# Designing an antibody Fv against YjjP

The target was the inner membrane protein YjjP from Gammaproteobacteria.

Target sequence: MMMEQAYQRGVTRACVQTALLLLQHGAESTVVVQMAQRLGIALGVESVECALTANAVVITTLSNQHCITTVRKIPIKASICKW

Starting Fv: VH: EVQLVESGGGLVQPGGSLRLSCAASEFTLDGLVLSWVRQAPGKGLEWVSVIIFDEEIDYADSVKGRFTISRDSSKNTLYLQMNSLRAEDTAVYYCARHGYFAALAYWGQGTLVTVSS VL: DIQMTQPPSPLFASVGDRVTITCRASQSISNSLAWYQQKPGKAPKLLIYKASNLLSGVPSRFSGSGSETEFTLTISSLQPDDFATYYCQQYSETTITFGQGTKVEIK

Predicted starting complex, target first:
Amino acid sequence: MMMEQAYQRGVTRACVQTALLLLQHGAESTVVVQMAQRLGIALGVESVECALTANAVVITTLSNQHCITTVRKIPIKASICKW
Amino acid sequence: EVQLVESGGGLVQPGGSLRLSCAASEFTLDGLVLSWVRQAPGKGLEWVSVIIFDEEIDYADSVKGRFTISRDSSKNTLYLQMNSLRAEDTAVYYCARHGYFAALAYWGQGTLVTVSS
Amino acid sequence: DIQMTQPPSPLFASVGDRVTITCRASQSISNSLAWYQQKPGKAPKLLIYKASNLLSGVPSRFSGSGSETEFTLTISSLQPDDFATYYCQQYSETTITFGQGTKVEIK
């Protein structure tokens, strides 16, 4: 199994999880995007694109010409608790 | 800065079992790529096992069928269950986290396992 | 599995020397190669990833080069802190393998 792709998948999931935790704690969408991007770069991927919608987080990482995308729903309880 | 702490090493007879633990102090181990690496006294490094997303797992041939890697996210702990231990399993066992495009970026201090009669 | 071969140990050198350590892979690993430094009683420390990328905080006298099957770690001017054992490691496949190590000792 190709290790670099497995690692990149792990980074992408870590970025999504971080974005969800920041949203749970009421972070502004700009901060959520910036922190997810900084995490992915710090973990070694070339770039991170993060899109926040009303009900989902979409993160794509790029490394060695390979893109990996993860989409997660934003839990309703987390949003309600912070608003 | 990452702090990984291994525990559970000790003296065990051939054929015995041990379970090693690895705890992280600064971040969760969930969703990361983690390995066990061992080093026999006076010898080089030997990769033992990797766990990827708690679902993708691989083992060195020398331990396959005897060792089991696992993670408990509720306790933020990585485990290595070692069964049917042999003298050649005697080593310092390191827990390591992959980073920087899957290189082993963060290492614990190691825990010594001695398999001897 | 991919076999990683390093030159026989030890390699004797003096402070100020240019030290070169080689590593050969049994098949192409592109640039999926890391270099580690280990001192007695300590865990290994990552120096270089992707064959040539120096980790932050690692002295600039360390450099890495090579691709495919032949790789080199270079210390441009050996310092007292650099007497240690150096390992190469491939991470092209999930069946990870290390070289046997090259110990740099005082001449």

All structures and shifts in binding described here came from computation, and none was checked experimentally.

## 1. H:H98F and H:Y100A

The first variant carried H:H98F and H:Y100A (H: and L: mark the heavy and light chains, each numbered sequentially; target residues have no prefix). In CDR-H3, H:H98 grazed M3, and H:Y100 had no stable contact.

The modelled interface improved, making this the running best. H:F98 packed against M3, as did H:I52, while H:A102 lost that contact and H:A100 made none. A nonpolar ring plausibly suited methionine better, though removing the tyrosine may also have helped.

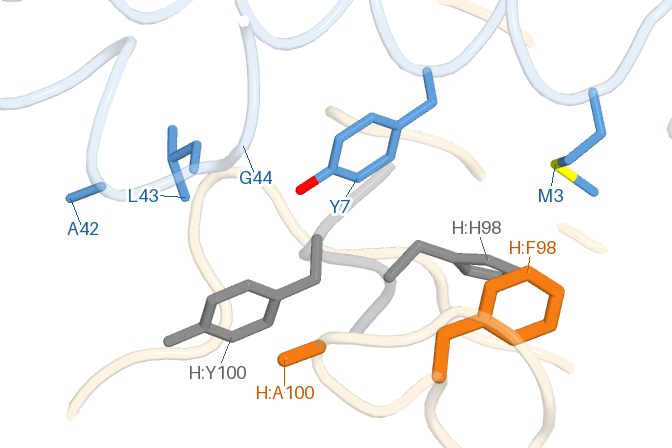
H:H98F and H:Y100A with target M3, Y7, A42 and L43, showing old side chains in gray, new ones in orange and target residues in blue. The close-ups each come from a single predicted structure, whose polar contacts are dashed; the description keeps to bonds found in a majority of the models.

## 2. H:V33Y and L:E93Y

H:V33, in CDR-H1, rested on Y7, and L:E93, in CDR-L3, brushed M1, M2 and M3. Both became tyrosine.

The variant ranked lower and was dropped. H:Y33 touched M3 and Y7, L:Y93 met M2, and L:I96 reached M3 while H:I52 lost it. The added bulk may have disturbed the fit around M3.

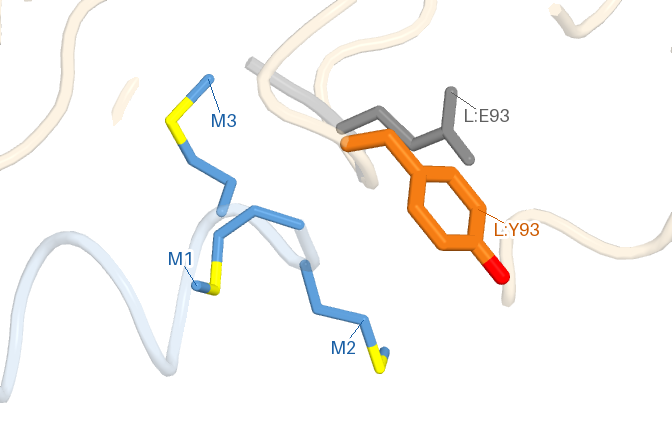
L:E93Y beside target M1, M2 and M3.

## 3. H:F98Y and L:T94E

H:F98Y added a hydroxyl to the ring against M3. L:T94E replaced a threonine that packed against M1 and M3 and shared a backbone hydrogen bond with M1.

Predicted affinity fell sharply, and the running best stood. The complex could not be modelled reliably, although a hydroxyl or charge could plausibly be costly among methionines.

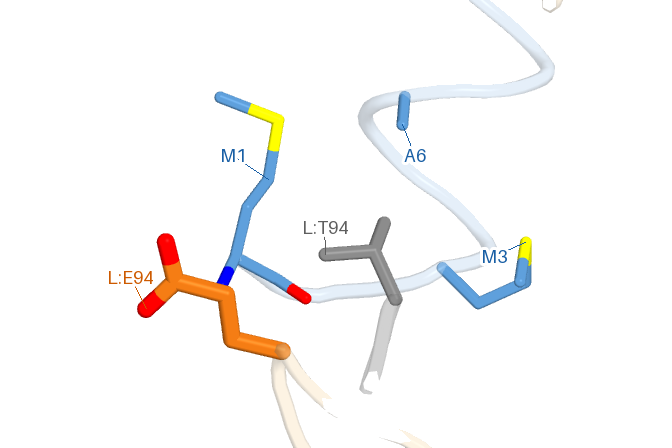
L:T94E overlaid on the earlier design's pose, with target M1, M3 and A6.

## 4. H:V33D and L:T94W

H:V33D put a charge where valine met Y7, and L:T94W greatly enlarged the residue against M1 and M3.

The variant ranked far lower and was discarded. Its placement was too uncertain to read contacts from. Burying aspartate or crowding in tryptophan could each have been responsible.

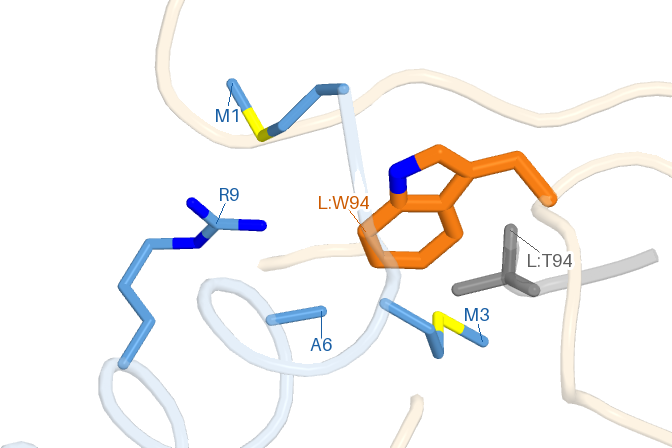
L:T94W with target M1, M3, A6 and R9.

## 5. H:L34Q and H:E56D

H:L34Q altered a residue with no lasting target contact. H:E56D shortened a CDR-H2 acid that lay against M1 and A6 and formed a salt bridge with R9.

The modelled interaction got much stronger, and both mutations entered the running best. H:D56 kept the same partners, H:Q34 stayed off the target, and H:I52 gained Y7. These contacts hardly explained so large a gain; a snugger acid or an indirect effect on CDR-H1 was possible.

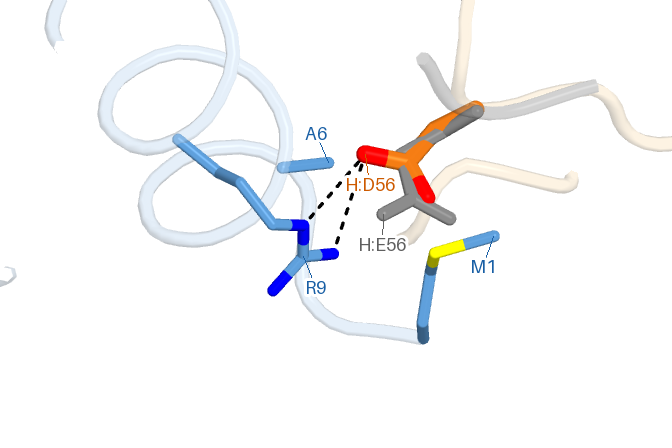
H:E56D with target M1, A6 and R9.

## 6. H:D58N and H:F98R

H:D58N neutralized a residue that skimmed M1, while H:F98R put a positive charge in place of the ring on M3.

The modelled interface deteriorated badly, so neither was kept. H:N58 had no stable contact, H:R98 lay against Y7 instead of M3, H:I52 lost Y7, and L:I96 picked up M3. Arginine was probably a poor substitute in this nonpolar patch.

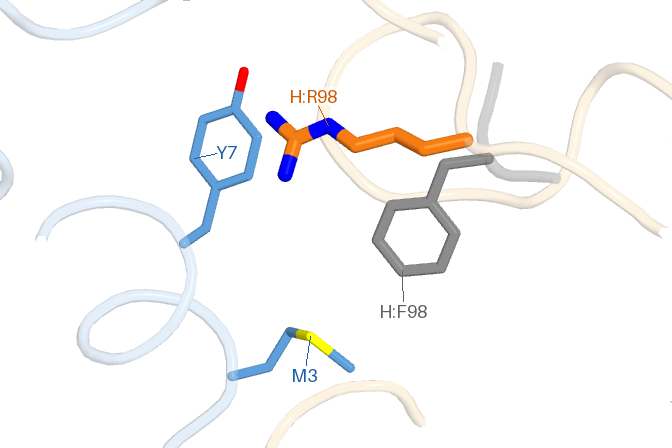
H:F98R with target M3 and Y7.

## 7. H:D56E and L:S92G

H:D56E restored the longer acid facing M1, A6 and R9. L:S92G removed the side chain of a residue whose backbone hydrogen-bonded to that of M3.

The pair was predicted to diminish binding and was set aside. All those contacts survived, leaving the cause unclear. Aspartate may have fitted better, or glycine may have loosened CDR-L3.

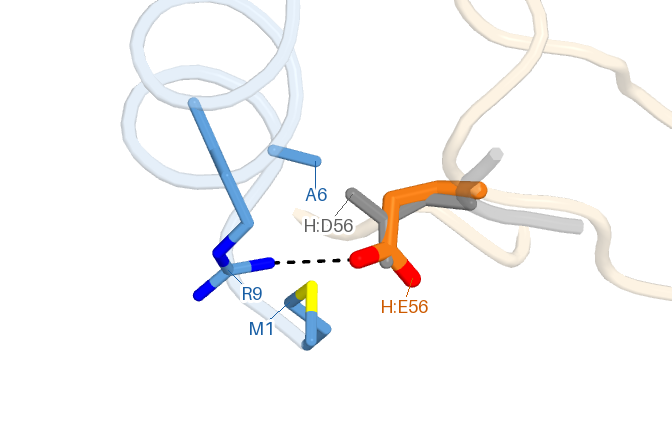
H:D56E with target M1, A6 and R9.

## 8. H:L32F and H:F98H

H:L32F enlarged a CDR-H1 residue that only grazed L43, and H:F98H returned histidine to the position against M3.

This variant ranked far below the running best, which stayed. No dependable pose emerged. Reversing H:H98F may have weakened packing, and the ring at H:32 may have been too large.

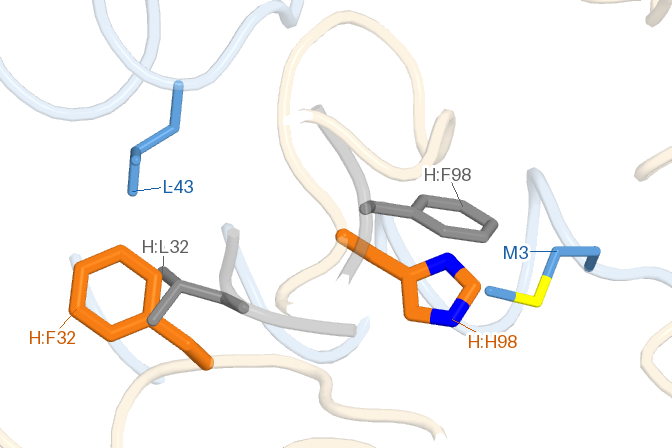
H:F98H and H:L32F with target M3 and L43.

## 9. H:D56I and L:S92Y

H:D56I removed the charge paired with R9, beside M1 and A6. L:S92Y added a ring at the backbone link to M3.

Predicted affinity fell, and the variant was abandoned. H:I56 still touched M1, A6 and R9, while L:Y92 kept the hydrogen bond and reached M2. The extra packing apparently did not repay the lost salt bridge.

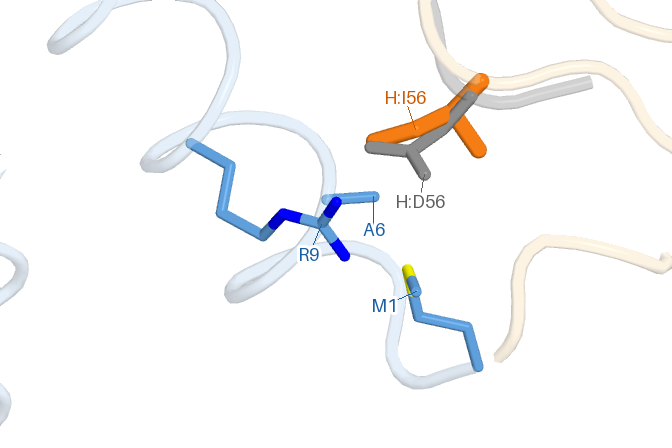
H:D56I with target M1, A6 and R9.

## 10. H:L29S and H:L32I

Both mutations lay in CDR-H1, where H:L29 packed against L43 and H:L32 just reached it.

Together they were predicted to boost binding, giving a new running best. H:S29 only brushed L39 and L43, but H:I32 nestled against Y7, G10, V11 and L43. H:F53 traded Y7 and V11 for R13 and Q17, H:I52 lost Y7, and H:D54 gained a salt bridge with R13. Isoleucine's shape probably suited the hydrophobic surface, perhaps with serine making room.

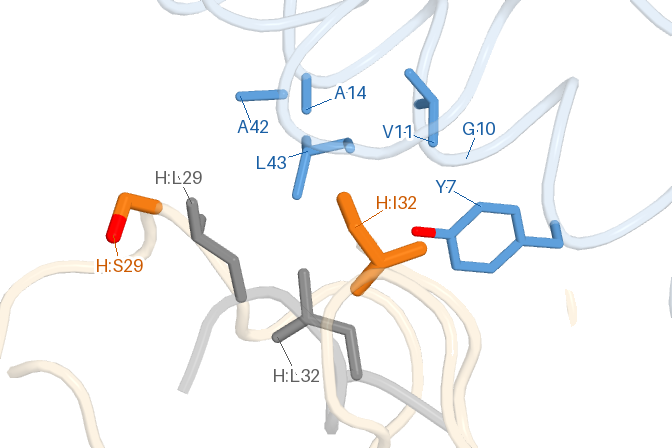
H:L32I and H:L29S with target Y7, G10, V11 and L43.

## 11. H:F53S and L:E93I

H:F53S removed the CDR-H2 ring covering G10, R13, A14 and Q17. L:E93I replaced the acid that skimmed M1, M2 and M3.

The modelled interaction got weaker, and the running best was retained. L:I93 packed against M1 and M2, but H:S53 merely grazed R13. Serine was likely too small to cover the helix face left open by G10 and A14.

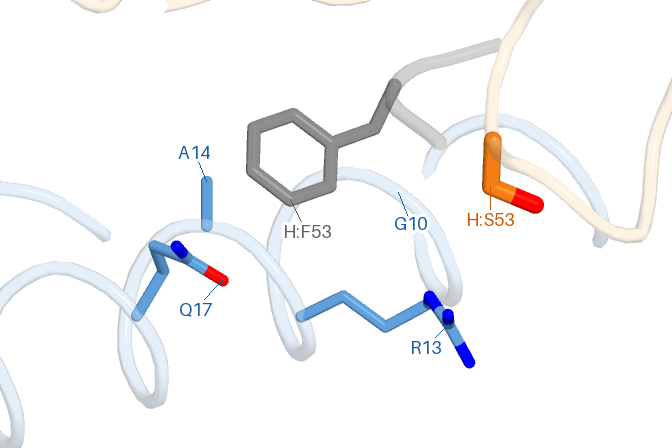
H:F53S with target G10, R13, A14 and Q17.

## 12. H:I32E and H:A100T

H:I32E introduced a charge against Y7, G10, V11 and L43. H:A100T enlarged a residue lightly touching Y7, A42 and L43.

A steep drop in predicted affinity ruled the pair out. Neither new residue held a contact. H:F53 returned from R13 and Q17 to Y7 and V11, H:I52 regained Y7, and the bridge from H:D54 to R13 disappeared. The hydrophobic patch probably could not accommodate glutamate.

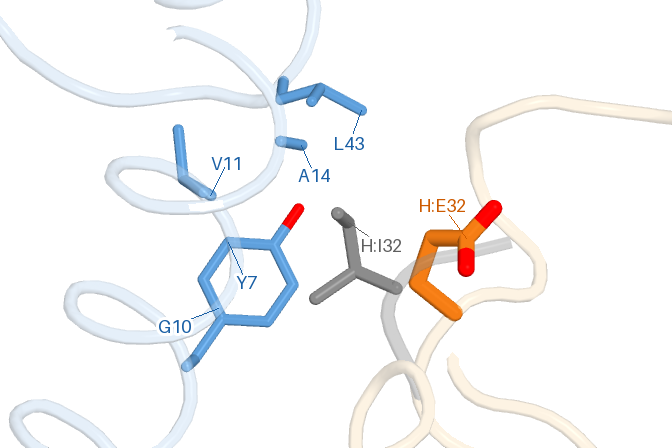
H:I32E with target Y7, G10, V11 and L43.

## 13. H:F53S and H:D54E

H:F53S again removed the ring on G10, R13, A14 and Q17, while H:D54E lengthened an acid paired with R13.

The variant ranked lower and was not adopted. H:E54 preserved the salt bridge, but H:S53 scarcely reached R13. As in variant 11, lost ring packing was the likelier cause.

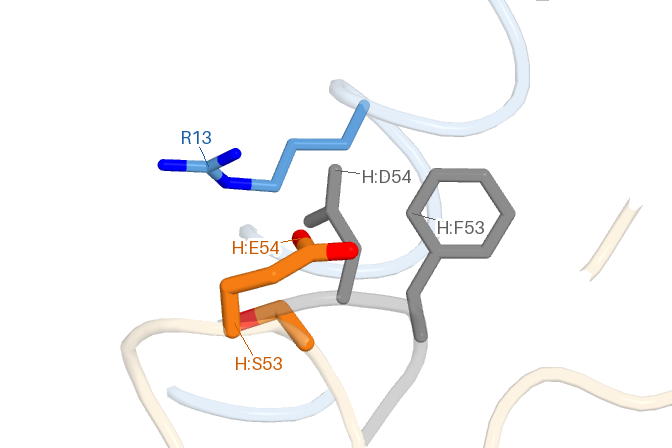
H:F53S and H:D54E with target R13, the old binder overlaid on the new pose.

## 14. H:F53D and H:F98M

H:F53D put an acid in place of that same ring, and H:F98M swapped the ring on M3 for a flexible chain.

The modelled interface deteriorated markedly, leaving the running best unchanged. H:D53 touched only R13, forming a salt bridge. H:D56 also paired with R13, while H:D54 stopped doing so. H:M98 kept M3, but H:I52 lost it. New charge pairs seemingly could not replace aromatic packing.

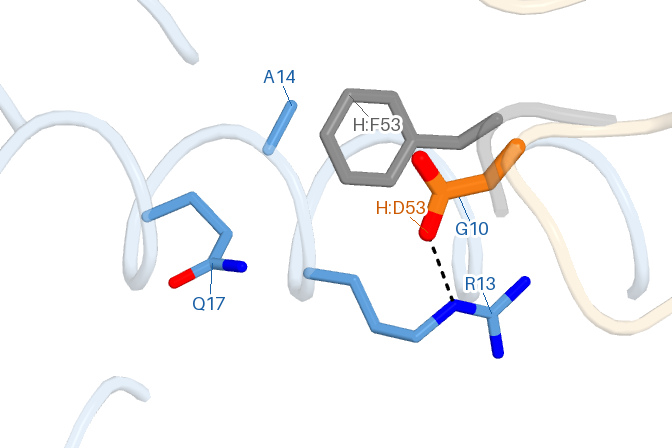
H:F53D with target G10, R13, A14 and Q17.

## 15. H:I52P and H:F101L

H:I52P changed a CDR-H2 residue against M3 and A6. H:F101L changed a CDR-H3 residue without a persistent contact.

The modelled interaction got much weaker, so both were rejected. H:P52 retained only A6, and H:L101 stayed off the target. Proline may have cost packing on M3 and strained the loop, though an indirect effect of H:F101L remained possible.

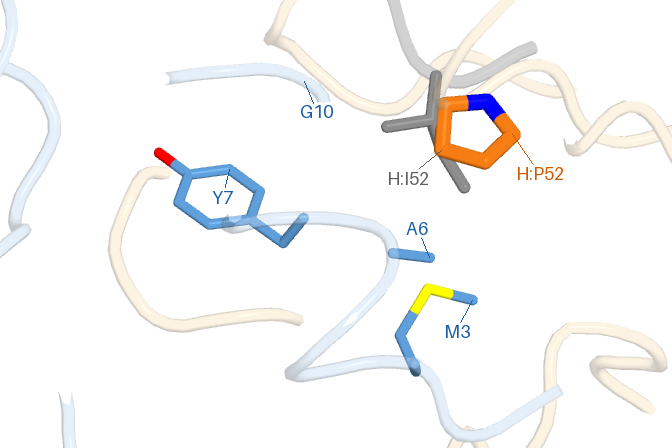
H:I52P with target M3, A6, Y7 and G10.

## What the predictions favored

Variant 10 was the overall best, ranking far above the start with a confidently modelled interface. It carried H:L29S, H:L32I, H:L34Q, H:E56D, H:H98F and H:Y100A, with the light chain unchanged.

Final Fv: VH: EVQLVESGGGLVQPGGSLRLSCAASEFTSDGIVQSWVRQAPGKGLEWVSVIIFDEDIDYADSVKGRFTISRDSSKNTLYLQMNSLRAEDTAVYYCARFGAFAALAYWGQGTLVTVSS VL: DIQMTQPPSPLFASVGDRVTITCRASQSISNSLAWYQQKPGKAPKLLIYKASNLLSGVPSRFSGSGSETEFTLTISSLQPDDFATYYCQQYSETTITFGQGTKVEIK

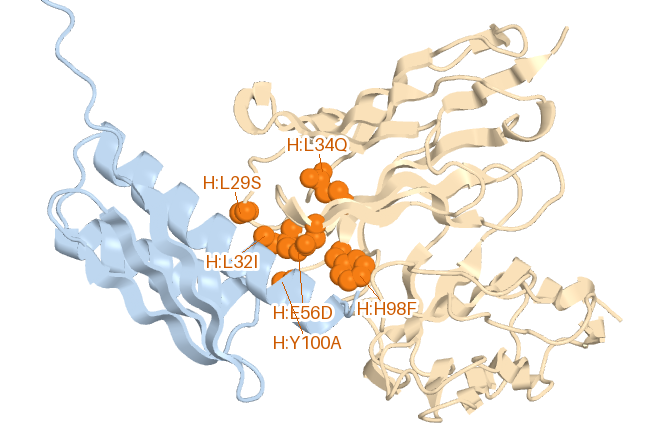
The final complex, with the target in pale blue, the binder in pale orange and side chains that differ from the start as orange spheres.

Mutations always came in pairs, so individual preferences remained inferences. The predictions favored closely fitting nonpolar residues along the target's N-terminal segment: H:F98, H:I52 and H:V33 around M3, A6 and Y7; H:I32 against Y7, G10, V11 and L43; and the H:F53 ring over G10, R13, A14 and Q17.

They favored acids facing the arginines, with H:D56 at R9 and H:D54 and H:E55 at R13. In CDR-L3, they favored keeping the small L:S92 and L:T94, which hydrogen-bonded to the backbone of M3 and M1, respectively.

They argued against charges at H:32, H:33, H:98 or L:94, loss of the ring at H:53 or H:98, proline at H:52, and large aromatics at H:32, H:33 or L:92 to L:94.